Designing a minibinder against a bacterial SCP2 domain-containing protein

The surface covered by the binder was a largely hydrophobic patch on a bacterial SCP2 domain-containing protein, formed by two helical segments near the end of the chain and bordered by the loop between them.

Target sequence: MTPDVIDTLITELGKSFKKGVFSAQATFYFQMGSHGATATVDGESSAFERGKTVESPDCTCQTSEEMFRKIWFEGYRPGLLDFIGGKIKTNNPLMLQQFLQAFGK

Starting binder, 79 residues: SEDEETVIRFMATLSEEQRRVIKLLMLQSPSGREAMAAQGGSTEPKNLAKALMQGLSEKDRKRLVRIAKEKLAELAAQQ

Predicted complex (target, then binder):
Amino acid sequence: MTPDVIDTLITELGKSFKKGVFSAQATFYFQMGSHGATATVDGESSAFERGKTVESPDCTCQTSEEMFRKIWFEGYRPGLLDFIGGKIKTNNPLMLQQFLQAFGK
Amino acid sequence: SEDEETVIRFMATLSEEQRRVIKLLMLQSPSGREAMAAQGGSTEPKNLAKALMQGLSEKDRKRLVRIAKEKLAELAAQQ
Repeated sequence: MTPDVIDTLITELGKSFKKGVFSAQATFYFQMGSHGATATVDGESSAFERGKTVESPDCTCQTSEEMFRKIWFEGYRPGLLDFIGGKIKTNNPLMLQQFLQAFGK
Repeated sequence: SEDEETVIRFMATLSEEQRRVIKLLMLQSPSGREAMAAQGGSTEPKNLAKALMQGLSEKDRKRLVRIAKEKLAELAAQQ
């Protein structure tokens, strides 16, 4: 019954999407602790789905729920040591930065 | 130094792709770009560790060493 990080994400992040940051469709998979969410974005829209709904996402990102909340709701900008320390893992840090830009971060 | 050796050993536990991600992140700042250039842009564990030790503030170097020690201990415990 308690809302989890993904429900909060879907509700709150859809409000801040900036058109035009992406020029073509891009897919992201976020693993936040035991939860996962798939984001599909392009120049006009964004969509979030619970779980992994795309076989080969363009960018993967693994964080704790706590770290994700800090980034998205508390204005925390992740730094190099967060990646080195494993707090954030990604295969494509430049795409992840672009995603943050598209959502005003 | 002992701290630099610790960081070298930690970098050696990472995949080539993980080290490339660290390099890309280092290149996001002037000090990181300078430090990587001093190492010829190399992501080999020794070179990347030296770049990190040069390119980070004193505070961040101390955090890096602590992280490296924790991760190395974690990996040893998984054996």

The binder's second helix lay against target residues Leu80, Phe83, Ile84 and Pro93, and its fifth against Leu81, Ile84 and Gly85. Its first and fourth helices each added a side chain at Ile84. All structures and binding outcomes here were computed, and none was measured. Each variant carried one binder mutation and was compared with the baseline, the best design up to that point.

1. Per the model, I22E probably lowered affinity. Binder Ile22, in helix 2, had rested on target Ile84. Glutamate kept that contact and hydrogen-bonded to the Ile84 backbone, while binder Val21 reached target Asn91. These gains apparently did not repay the cost of putting a charge against a hydrophobic side chain.

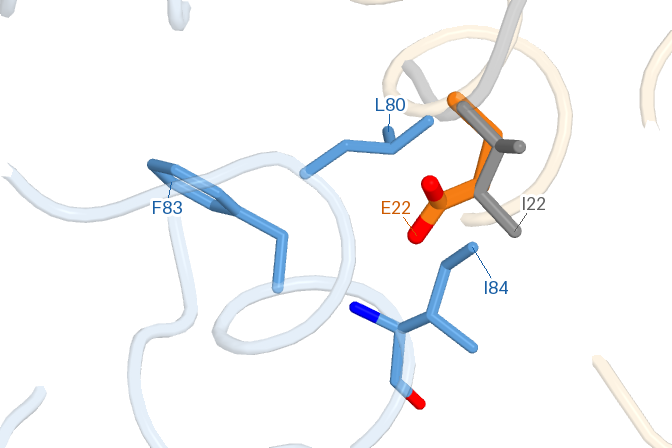
I22E near target Leu80, Phe83 and Ile84, with the old side chain gray, the new one orange and target residues blue. Dashes in these pictures mark polar contacts in a single prediction; the description keeps to bonds found in a majority of the models.

2. F10Y, when placed in the baseline, shifted predicted binding favorably. Binder Phe10, in helix 1, had leaned on target Ile84. Tyrosine preserved this packing and added a hydrogen bond to the Ile84 backbone, so it likely gained a polar anchor without sacrificing the aromatic ring. F10Y was carried forward.

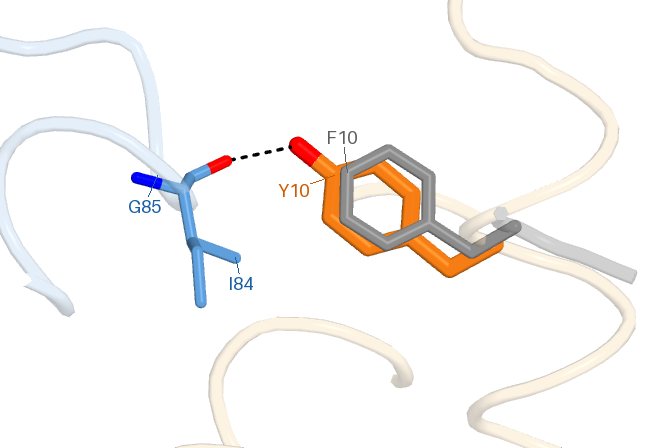
F10Y beside target Ile84 and Gly85.

3. The binder bearing L64K was predicted to stick far worse than the baseline. Binder Leu64, in helix 5, had bridged target Leu81 and Ile84. With lysine, no reliable binding arrangement emerged, plausibly because a charged amine was poorly accommodated between two hydrophobic residues.

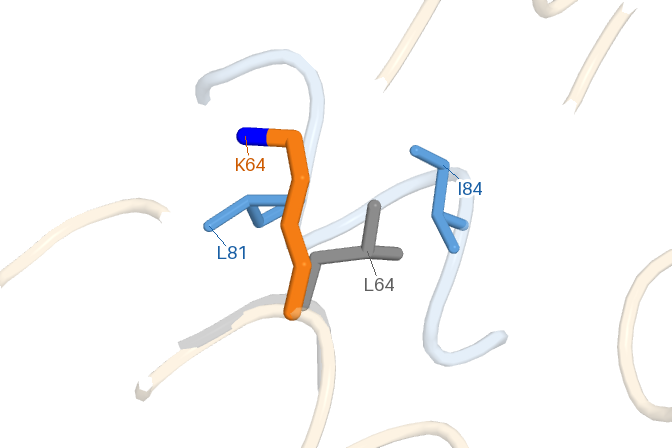
L64K laid onto the earlier design's pose, with target Leu81 and Ile84.

4. Introducing K71E gave looser computed binding. Binder Lys71, in helix 5, had lain against target Gly85 and hydrogen-bonded to its backbone. Glutamate only grazed Gly85. Being shorter and unable to donate a hydrogen bond, it probably could not replace the lysine's hold.

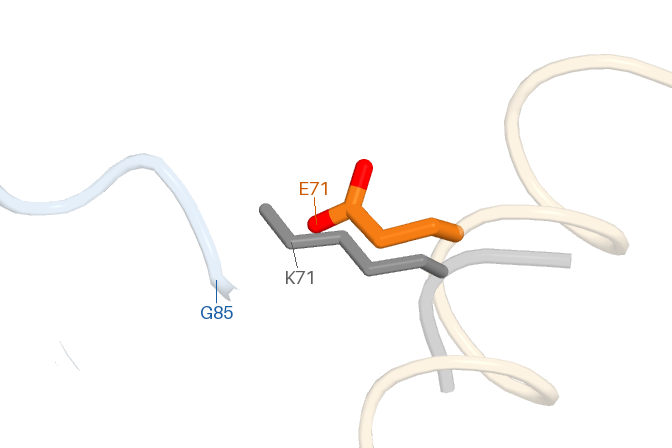
K71E beside target Gly85.

5. V21H pushed predicted binding sharply downward. Binder Val21, in helix 2, had sat against target Pro93, and the histidine variant could not be placed on the target with confidence. The larger, more polar ring may not have fitted the space that valine occupied.

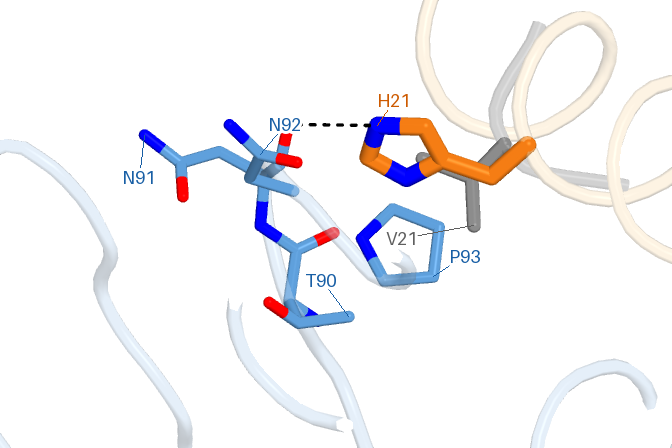
V21H near target Thr90, Asn91, Asn92 and Pro93.

6. Once D60P was made, the modelled interaction stayed about as strong. Binder Asp60, in helix 5, had contacted target Leu81, which proline merely brushed. That contact seemed to contribute little, and the baseline kept aspartate.

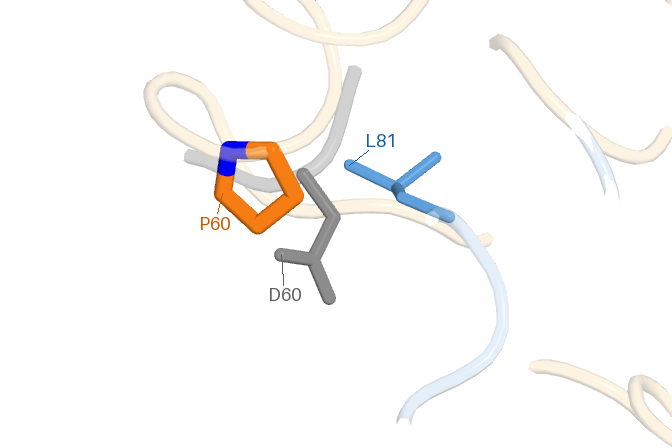
D60P beside target Leu81.

7. According to the model, L25E probably reduced affinity. Binder Leu25, in helix 2, had spanned target Leu80, Phe83 and Pro93. Glutamate retained the first two but lost Pro93, and binder Leu64 came off target Leu81. Binder Glu17, Val21 and Leu52 picked up target Asn91, Phe83 and Leu80, respectively, which apparently could not offset a carboxylate in this hydrophobic cluster.

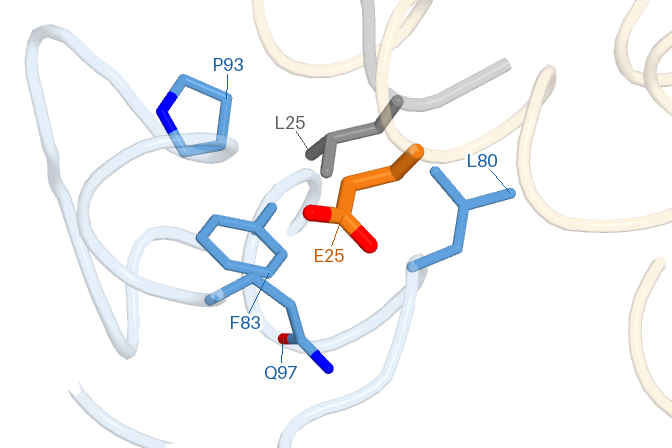
L25E among target Leu80, Phe83, Pro93 and Gln97.

8. Placed in the baseline, R63K left predicted binding about where it was. At this helix 5 position, arginine and lysine both lay along target Leu81, suggesting that either long side chain could serve. Binder Val21 also met target Thr90, with no evident benefit. The mutation was not kept.

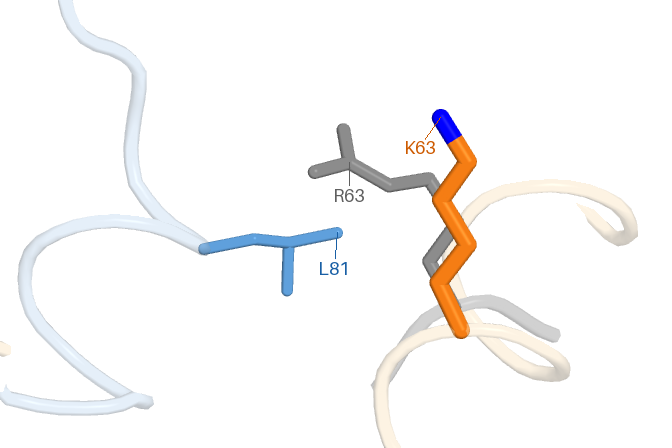
R63K beside target Leu81.

9. The binder with L24R was expected to hold the target less well than the baseline. Binder Leu24, in helix 2, had packed against target Pro93, whereas arginine only skimmed Asn91, Asn92 and Pro93. Binder Gln28 gained a hydrogen bond to target Gln97, but the loss of close contact with the proline probably mattered more.

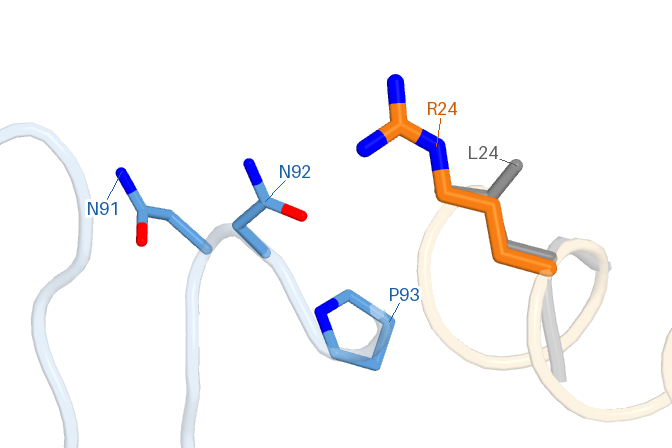
L24R near target Asn91, Asn92 and Pro93.

10. With L24M introduced, computed binding held about steady. Methionine kept the leucine's contact with target Pro93 and extended to Leu94. A flexible nonpolar side chain seemed an adequate substitute, but the added contact brought no clear gain, and leucine stayed.

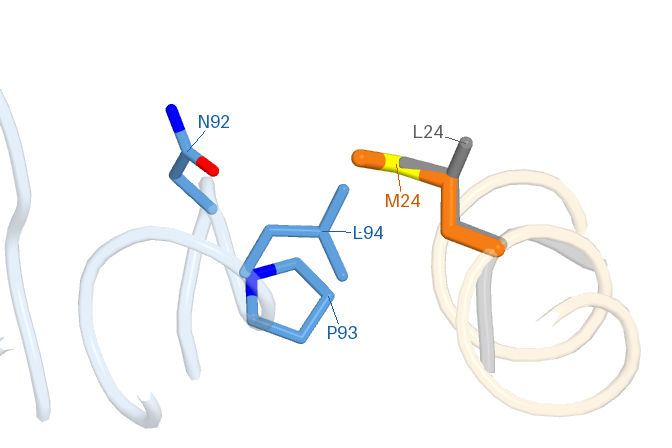
L24M near target Asn92, Pro93 and Leu94.

11. R20H moved predicted binding essentially nowhere. Neither arginine nor histidine at this position in binder helix 2 made a persistent target contact, which likely explained the indifference. The baseline was unchanged.

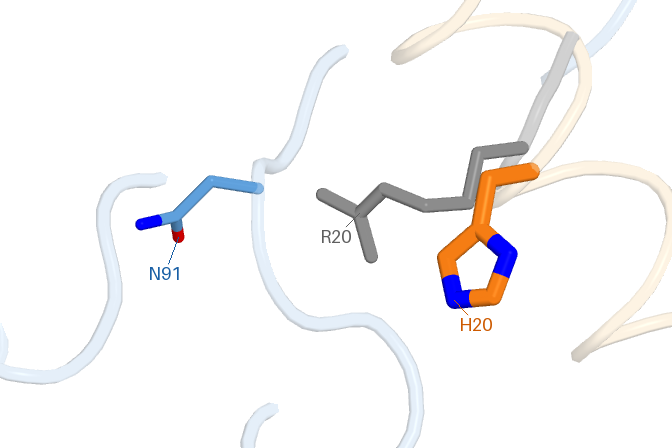
R20H with target Asn91.

12. Once L25D was made, the modelled interaction was severely undermined. Where binder Leu25 had covered target Leu80, Phe83 and Pro93, aspartate left the complex without a dependable arrangement. It carried the same charge as the earlier glutamate with less hydrocarbon to pack, which may explain why it fared worse still.

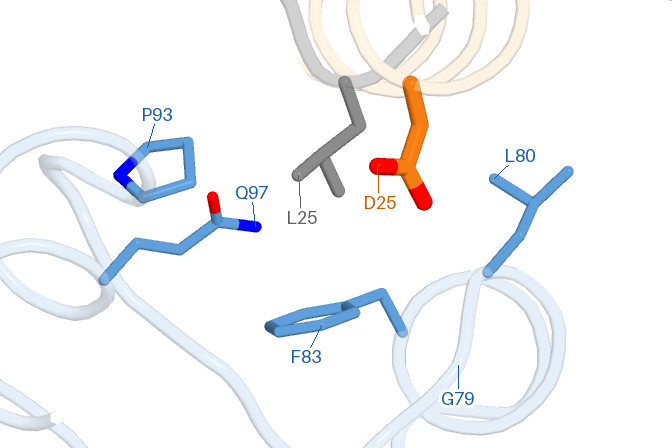
L25D among target Gly79, Leu80, Phe83, Pro93 and Gln97.

13. Per the model, Q18R probably boosted affinity. Binder Gln18, in helix 2, had made no lasting target contact. Arginine hydrogen-bonded to the backbone of target Phe83 and Ile84, while binder Val21 gained target Thr90 and binder Ile67 gained target Leu81. Its long reach and multiple hydrogen-bond donors likely suited exposed carbonyls near the helix end, despite the positive charge of nearby target Lys89. Q18R joined F10Y in the baseline.

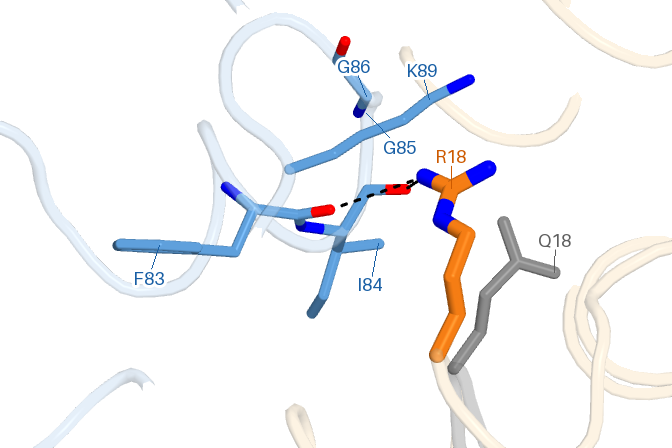
Q18R near target Phe83, Ile84, Gly85, Gly86 and Lys89.

14. L52H, added to this baseline, shifted predicted binding unfavorably. Binder Leu52, in helix 4, had pressed on target Ile84. Histidine made only glancing contact with Leu80 and Ile84, and binder Ile67 lost target Leu81. The flat, polar ring seemed a poor match for this aliphatic surface.

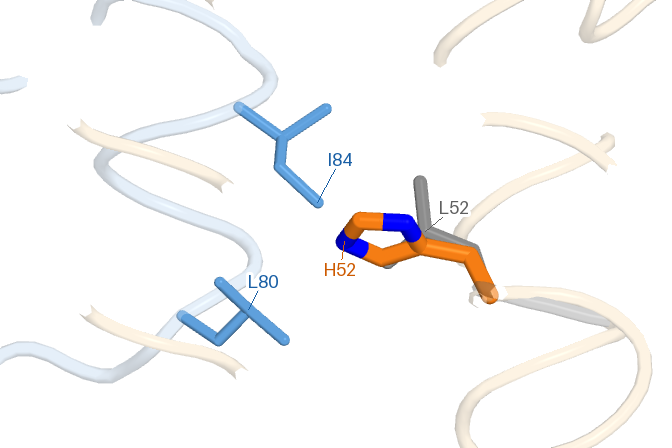
L52H beside target Leu80 and Ile84.

15. The binder carrying E17H was predicted to stick less well than the baseline. Binder Glu17, in helix 2, had only lightly touched target Asn91. Histidine settled against it more fully, but binder Val21 lost target Thr90. That exchange may have been unfavorable, although the contacts gave no firm explanation.

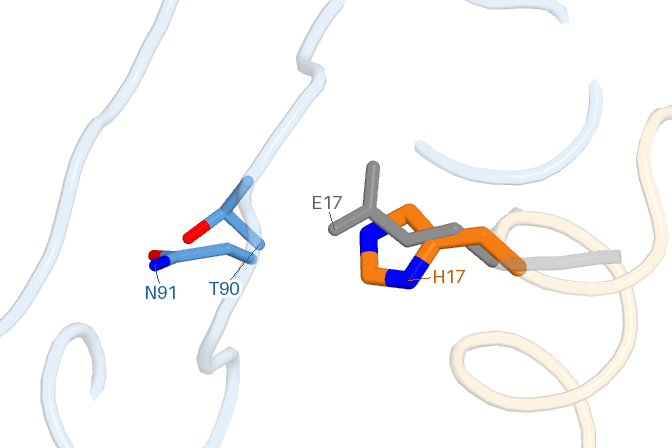
E17H beside target Thr90 and Asn91.

16. Introducing L52F loosened computed binding. Phenylalanine still contacted target Ile84, as leucine had, but binder Met26 lost target Leu80. Since both rings tried here fell short of leucine, the position probably depended on shape as well as hydrophobicity.

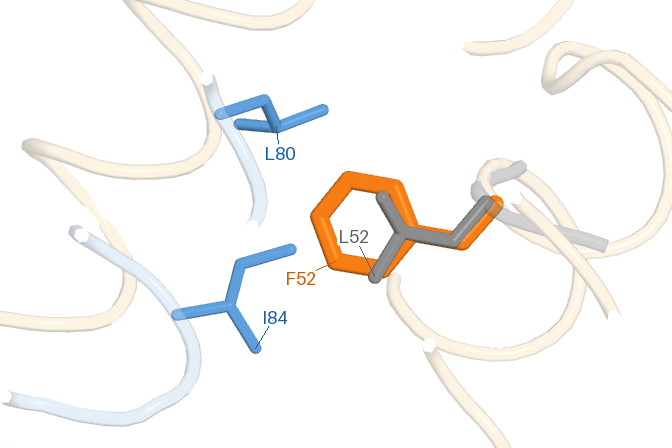
L52F beside target Leu80 and Ile84.

17. L24T pushed predicted binding upward. Threonine held the leucine's contact with target Pro93 and added Leu94. Methionine had reached the same pair without benefit in an earlier baseline, so those contacts alone did not explain the gain. A compact, branched side chain may simply have sat better here. L24T was kept.

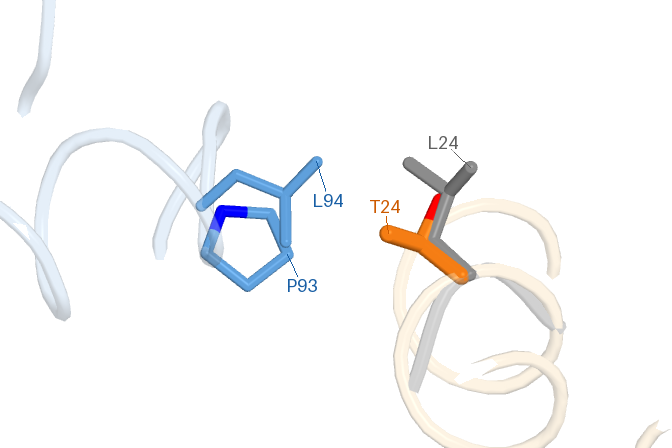
L24T beside target Pro93 and Leu94.

The best design overall was F10Y/Q18R/L24T. It had a confidently modelled interface and was predicted to bind far better than the starting binder.

Final sequence: SEDEETVIRYMATLSEERRRVIKTLMLQSPSGREAMAAQGGSTEPKNLAKALMQGLSEKDRKRLVRIAKEKLAELAAQQ

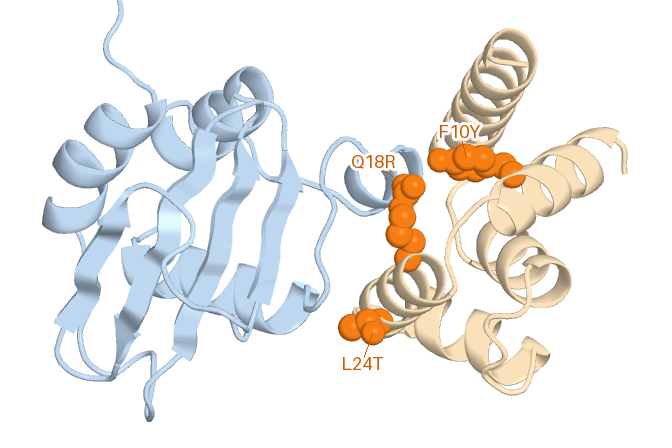
The whole final complex, with the target pale blue, the binder pale orange and the side chains that differ from the start as orange spheres.

Taken together, the predictions favored a hydrophobic center over target Leu80, Leu81, Phe83, Ile84 and Pro93, supplied by aliphatic side chains at binder Val21, Ile22, Leu25, Leu52 and Leu64. Around it, they favored hydrogen-bond donors able to reach the target backbone: binder Tyr10 to Ile84, Arg18 to Phe83 and Ile84, and Lys71 to Gly85. At binder position 24, facing target Pro93 and Leu94, compact threonine was preferred, with leucine and methionine acceptable. Binder positions 20, 60 and 63 each tolerated the one substitution tried.

The predictions argued against charges at binder positions 22, 25 and 64, rings at 21 and 52, histidine at 17, arginine at 24 and glutamate at 71. New hydrogen bonds appeared to help this interface only when the existing hydrophobic packing was preserved.